Engineer: The target is a Rap1a immunity protein domain-containing protein from Massilia horti: MIFGLLVVVGGYAAGAGKTILFPPQLSSTDFVRQWRGAPGFPADWPPRVQGDKAYAEGYLAAVVDLTQGTKWCSPAQMEPGERDDRVIYAVEKSPTNTNAAKALLDQYVARFPCQ
The starting antibody Fv is: VH: EVQLQQSGAELVKPGASVKLSCTASGFSITRYSMHWVKQRPEQGLEWIGRINVKKGDTKYDPKFQGKATITADTSSNTAYLQLSSLTSEDTAVYYCARSFPLDYWGQGTTLTVSS VL: DIVLTQSQKFMSTSVGDRVSVTCKASQNIGNFLAWYQQKPGQSPKALIYSASERHSGVPDRFTGSGSGTDFTLTISNVQSEDLAEYFCQQDLLITWTFGGGTKLEIK

Predicted structure:
Amino acid sequence: MIFGLLVVVGGYAAGAGKTILFPPQLSSTDFVRQWRGAPGFPADWPPRVQGDKAYAEGYLAAVVDLTQGTKWCSPAQMEPGERDDRVIYAVEKSPTNTNAAKALLDQYVARFPCQ
Amino acid sequence: EVQLQQSGAELVKPGASVKLSCTASGFSITRYSMHWVKQRPEQGLEWIGRINVKKGDTKYDPKFQGKATITADTSSNTAYLQLSSLTSEDTAVYYCARSFPLDYWGQGTTLTVSS
Amino acid sequence: DIVLTQSQKFMSTSVGDRVSVTCKASQNIGNFLAWYQQKPGQSPKALIYSASERHSGVPDRFTGSGSGTDFTLTISNVQSEDLAEYFCQQDLLITWTFGGGTKLEIK
């Protein structure tokens, strides 16, 4: 049993159906967990946790590469790590668990609009 | 539980050097930037610099170039601040903190430079 | 260098009052401003980031506002535990700078 099928009528009078054929590839809650890793030194983490962190790093890099300069703009004087930490912190504080790429992009757009 | 435990108070003579330590528990310093901040009585907070431990990258306020050296030891999960050629102007409380966010601070280390 | 000026070094208020601490930047820093609270004998505690966003666990009586060069930390319904010094900080530039602080006294 690998799918949920939901047709949702939304909006003002009739909604759009929502069909979930497969689970989202990465939720925002799972992204933050993978990004944070485990207590202690990364070198001592189980290999799976180290792999999860590397996956989260690549995931973020892809979102940034696709959207920077068009959807949002990096401040010239801010270090990328500090920029990214603000976004991840904002996603972590959000009560909404949603698609991780969408959550990340929404925060980059909100915090770093192009001028 | 996140804690930053700083080394104890120091009383040193002018012209000497001192190395202050800040040991993290509850998180890995490789997941954050580690910052050092100086506070003198009746004066505000002065940012000294930070280290991004994973990248090995340091940045300093120009006022502390040549005065301060920030290092880290990942095996002991400890950040260090070395201050050289001490003068009475170096008498202060020194804090370590992590970012982002800049949410957890050490308890402070009092440095007194006196003949 | 970005200089942050907190023009009031001392402010006095009473429990239940509303008080505003101001911070003026020497150049436009957008919303890259944070507020910290330092109680006597303690380390600084983060209150606000991005000019108006509260850190987790910060009571909603603490409100940050402003952008560009003029920023305000407003404390509504002041409590006795709010006795502290309040600092602003810019984090637009790599070389972070802090305001000189405002000591809040509660009568």
Where do they meet?

Analyst: On a largely helical surface, where HC Phe100 lies against target Arg86 and Tyr89, with further contacts on the target loops around Phe41 and Met78. Numbering is sequential along each chain. HC and LC mark the binder's heavy and light chains, and unmarked residues are the target's. All structures and outcomes here are computed predictions, untested by experiment.

Engineer: Does LC Asn31Gln damage the interface?

Analyst: No, it likely benefits binding, and this becomes the working design. Asparagine has no stable contact, while glutamine hydrogen-bonds to the Arg111 backbone, probably thanks to its extra reach.

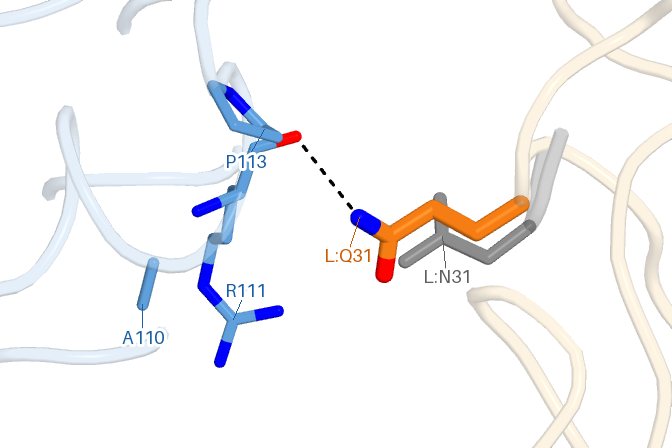
LC Asn31Gln near Arg111, with the old side chain gray, the new one orange and target residues blue. Only one of the repeated predictions is pictured each time, with dashes for its possible hydrogen bonds; the text goes by what most predictions agree on, which may be fewer bonds.

Engineer: Does a candidate with HC Phe100Asp and LC Tyr49Ile gain or lose affinity?

Analyst: It is predicted to lose a great deal, and cannot be placed reliably. Both original rings rest on Tyr89, and the phenylalanine also covers Asp85 and Arg86. Losing that cover may hurt, as may an acid beside Asp85.

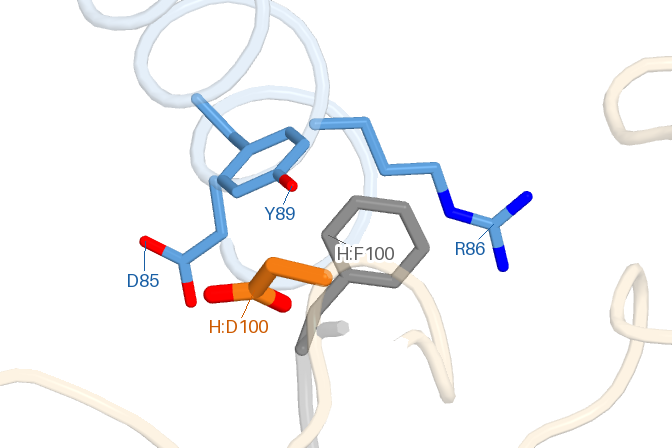
HC Phe100Asp with Asp85, Arg86 and Tyr89.

Engineer: Is the interaction reinforced by LC Phe32Arg with LC Leu93Phe?

Analyst: No, it is likely badly undermined, with no dependable binding position. The original phenylalanine meets Met78 and Phe112, and the leucine meets Gln77. Arginine plausibly suits that hydrophobic pair poorly, though either edit could be responsible.

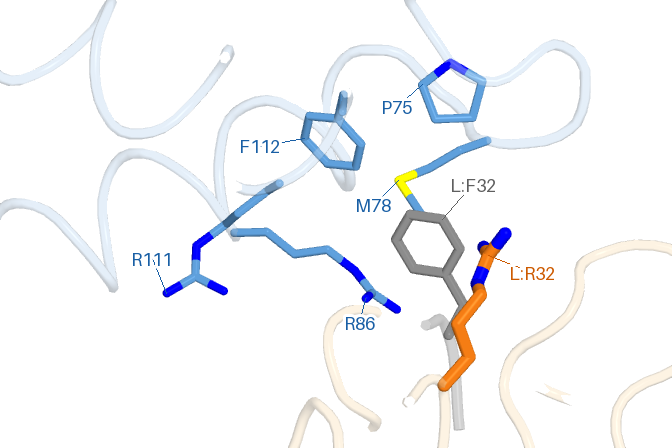
LC Phe32Arg with Met78, Arg86, Arg111 and Phe112.

Engineer: I need a binder at least as good as the working design. Does HC Ser28Arg clear that bar?

Analyst: No, it is predicted to fall short. Either residue only grazes Gly40. The cost may be indirect, since HC Lys54 loses its salt bridge to Glu57.

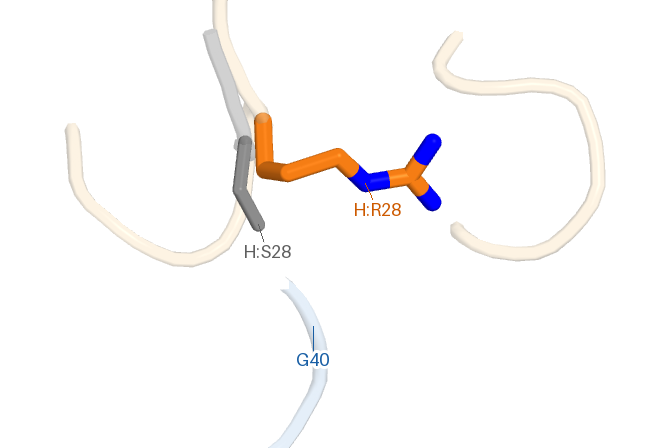
HC Ser28Arg beside Gly40.

Engineer: Would HC Val53Ile harm the interface?

Analyst: No, predicted binding improves, and the edit stays. Valine makes no lasting contact, whereas isoleucine, one carbon larger, reaches Phe41. That hydrophobic contact seems to outweigh salt bridges lost at Glu57 and Glu79.

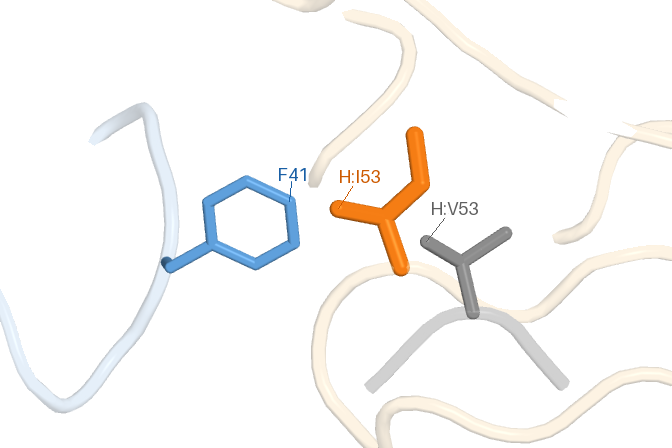
HC Val53Ile beside Phe41.

Engineer: Tell me whether HC Lys59Arg with LC Asp91Tyr gains or loses affinity.

Analyst: Computed affinity drops sharply, and the binder's placement is uncertain. The lysine forms a salt bridge with Glu79, and the aspartate with Arg86. Tyrosine removes a complementary charge, making it my suspect, but the edits are not separated.

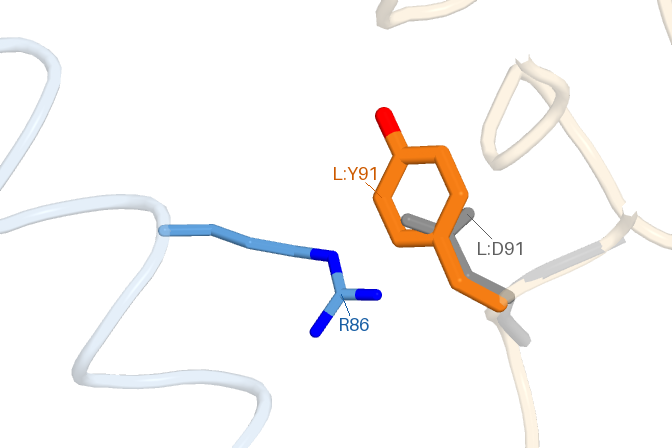
LC Asp91Tyr near Arg86, with the variant laid onto the earlier pose.

Engineer: Is LC Tyr49Glu likely to strengthen the interaction?

Analyst: No, it likely weakens it. Tyrosine rests against Tyr89, while glutamate only brushes it, apparently giving up ring packing for nothing in this pose.

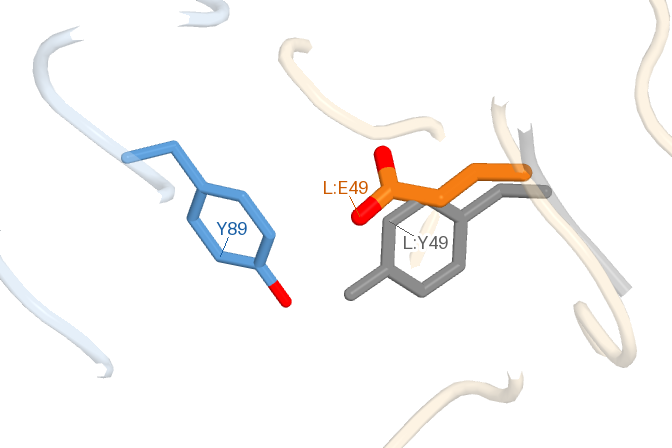
LC Tyr49Glu beside Tyr89.

Engineer: Does LC Phe32Gly at least match the working design?

Analyst: No, the prediction puts it far below. Glycine loses the contacts with Met78 and Phe112, the binder shifts, and HC Ile53 leaves Phe41. The phenylalanine ring appears to be an anchor.

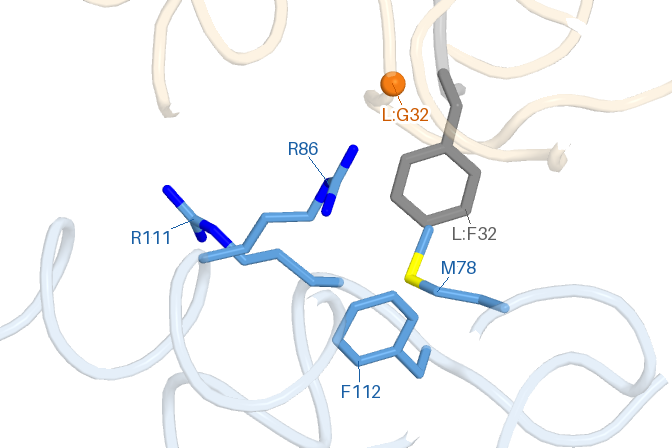
LC Phe32Gly with Met78 and Phe112.

Engineer: Do HC Phe100Pro and LC Leu92Ile damage the interface?

Analyst: Yes, binding likely suffers greatly. Proline touches Asp85 instead of covering Arg86 and Tyr89, and isoleucine keeps Gln77 but drops Met78. New salt bridges elsewhere do not seem to repay the lost packing.

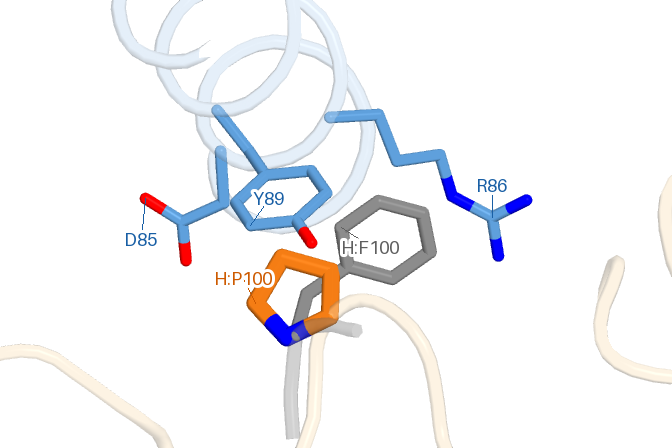
HC Phe100Pro with Asp85, Arg86 and Tyr89.

Engineer: Does affinity rise or fall with HC Phe100Thr and HC Pro101Trp?

Analyst: It is predicted to fall steeply. Threonine still meets Arg86 and Tyr89, and tryptophan adds Arg86 and Arg111 to proline's Tyr89 contact. Those contacts do not explain the drop, though light-chain losses at Gln77 and Glu82 might.

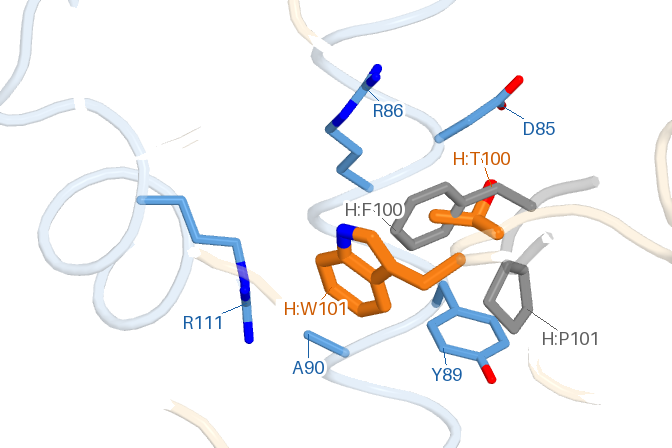
HC Phe100Thr and HC Pro101Trp with Arg86, Tyr89 and Arg111.

Engineer: Would HC Ser33Ile with HC Lys54Arg reinforce binding?

Analyst: No, modelled binding is much weaker. Isoleucine skims Asp85, where serine has no stable partner. Arginine pairs with Asp85 but, like lysine, sits near the positive Lys53. Light-chain contacts with Gln77 and Glu82 again disappear, which may contribute.

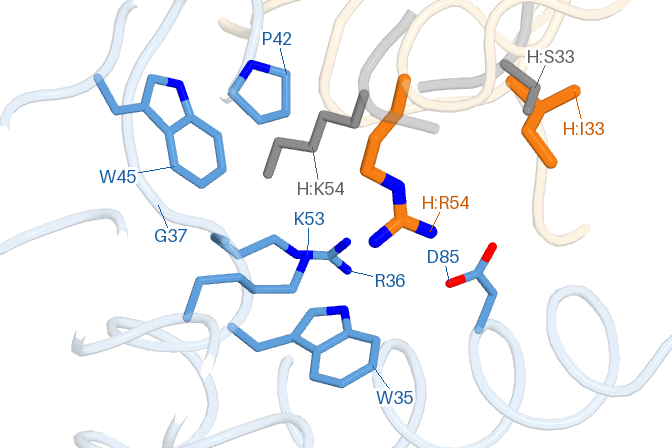
HC Ser33Ile and HC Lys54Arg with Trp35, Lys53 and Asp85.

Engineer: Is a candidate with HC Arg31Gly and HC Lys54Arg as good as the working design?

Analyst: Yes, it is predicted to surpass it, and both edits carry forward. HC Arg31 presses against the like-charged Arg36, whereas glycine hydrogen-bonds to it through the main chain. The binder shifts, and HC Arg54, still near Lys53, gains a salt bridge to Glu57 and a hydrogen bond to the Trp35 backbone. Relieving repulsion may let that arginine settle, but neither edit earns the credit alone.

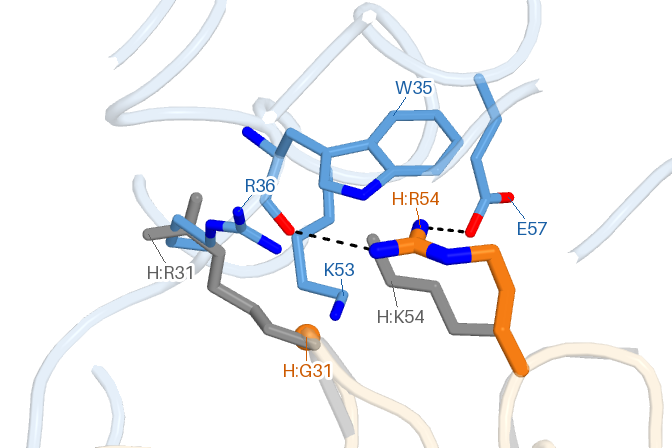
HC Arg31Gly and HC Lys54Arg with Trp35, Arg36, Lys53 and Glu57, the old binder laid onto the new pose.

Engineer: Do HC Gly31Gln and LC Gln31Asn hurt the interface?

Analyst: Yes, binding likely suffers. HC Gln31 keeps the backbone bond and leans on Arg36, but HC Arg54 loses its hydrogen bond to Trp35, perhaps through crowding. Neither light-chain residue holds a contact here.

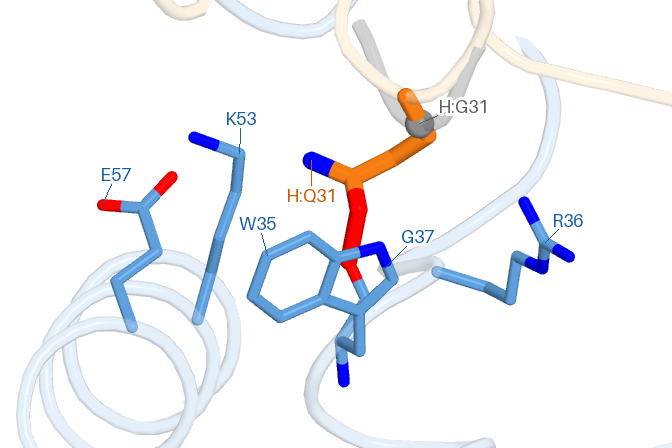
HC Gly31Gln with Trp35, Arg36 and Glu57.

Engineer: Which way does affinity move with HC Thr30Ala and HC Tyr32Ile?

Analyst: Far down, by prediction. Alanine trades threonine's hydrogen bond to Lys53 for contact with Gly40, and isoleucine loses tyrosine's bonding and packing with Arg36. The binder moves, loosening HC Arg54. One or both hydroxyl groups may matter.

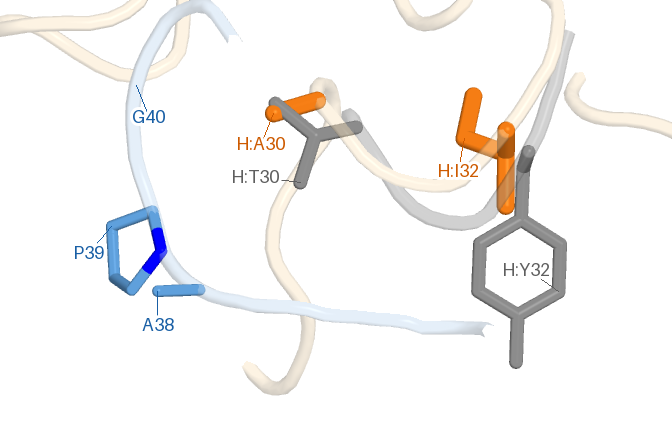
HC Thr30Ala and HC Tyr32Ile near Ala38, Pro39 and Gly40, the old binder laid onto the new pose.

Engineer: Is the interaction strengthened by HC Gly31Phe with LC Asp91Tyr?

Analyst: No, it is likely far weaker. Phenylalanine adds packing from Arg36 through Pro39, but tyrosine keeps only a backbone bond to Arg86, and in the shifted pose HC Arg54 leaves Glu57. The lost salt bridges probably outweigh the added surface.

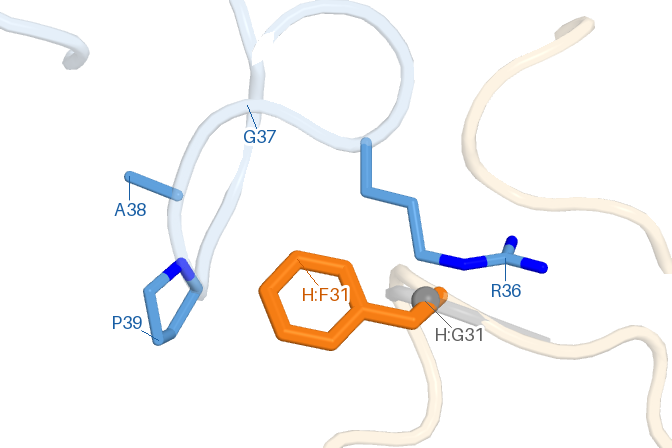
HC Gly31Phe with Arg36 through Pro39, the old binder laid onto the new pose.

Engineer: Does HC Thr30Gln with HC Pro101Leu measure up to the working design?

Analyst: No, it is expected to fall far short. Glutamine exchanges the Lys53 hydrogen bond for contact with Pro42 and Trp45, while leucine loses proline's hold on Tyr89. Proline's rigidity may also help shape its loop.

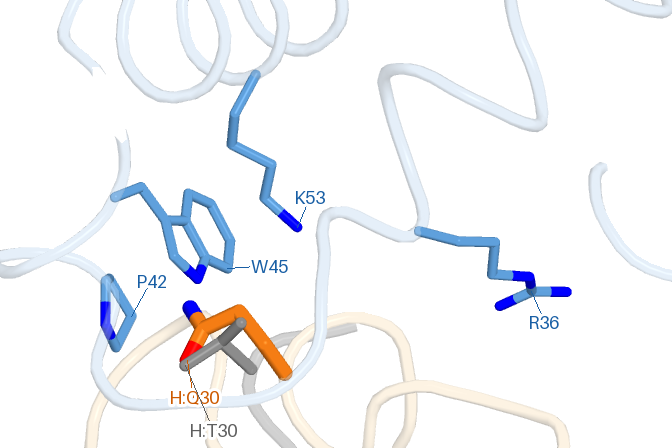
HC Thr30Gln with Pro42, Trp45 and Lys53.

Engineer: Would LC Gly30Glu with LC Tyr49Glu damage the interface?

Analyst: No, binding likely benefits, and both are kept. LC Glu30 brushes Pro75 and Gln115, where glycine has no steady partner. The pose shifts, and LC Glu49 replaces packing on Tyr89 with a salt bridge to Arg111. That bridge is absent when LC Tyr49Glu comes alone, so its value probably depends on the companion edit or the intervening heavy-chain changes.

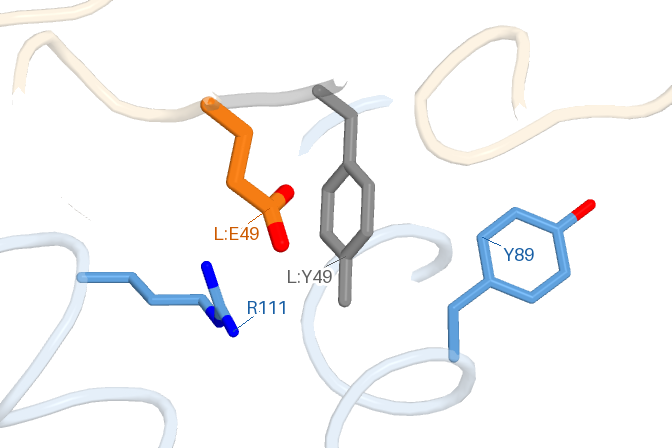
LC Tyr49Glu with Tyr89 and Arg111.

Engineer: Which design is best overall?

Analyst: That candidate, predicted to be far better than the start, with a confidently modelled interface. It carries HC Arg31Gly, HC Val53Ile, HC Lys54Arg, LC Gly30Glu, LC Asn31Gln and LC Tyr49Glu: VH: EVQLQQSGAELVKPGASVKLSCTASGFSITGYSMHWVKQRPEQGLEWIGRINIRKGDTKYDPKFQGKATITADTSSNTAYLQLSSLTSEDTAVYYCARSFPLDYWGQGTTLTVSS VL: DIVLTQSQKFMSTSVGDRVSVTCKASQNIEQFLAWYQQKPGQSPKALIESASERHSGVPDRFTGSGSGTDFTLTISNVQSEDLAEYFCQQDLLITWTFGGGTKLEIK

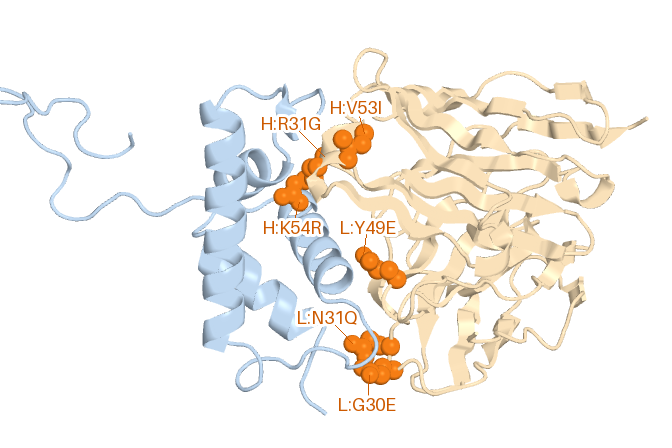
The final complex, with the target pale blue, the binder pale orange and side chains that differ from the start as orange spheres.

Engineer: What does this target want from a binder?

Analyst: The predictions favor aromatic anchors: LC Phe32 on Met78 and Phe112, and HC Phe100 on Arg86 and Tyr89. At the edges, they favor slightly longer side chains, with hydrophobic HC Ile53 reaching Phe41 and polar LC Gln31 reaching the Arg111 backbone.

They also favor matched charges: LC Asp91 against Arg86, HC Arg54 against Glu57, and LC Glu49 against Arg111 where the pose allows. Beside Arg36, they prefer tiny HC Gly31, flanked by the hydrogen-bonding HC Thr30 and HC Tyr32.

They argue against removing either anchor ring, neutralizing LC Asp91, replacing HC Pro101, putting arginine at HC position 28, or placing bulk or positive charge at HC position 31. Much of that rests on paired edits, so individual contributions remain uncertain.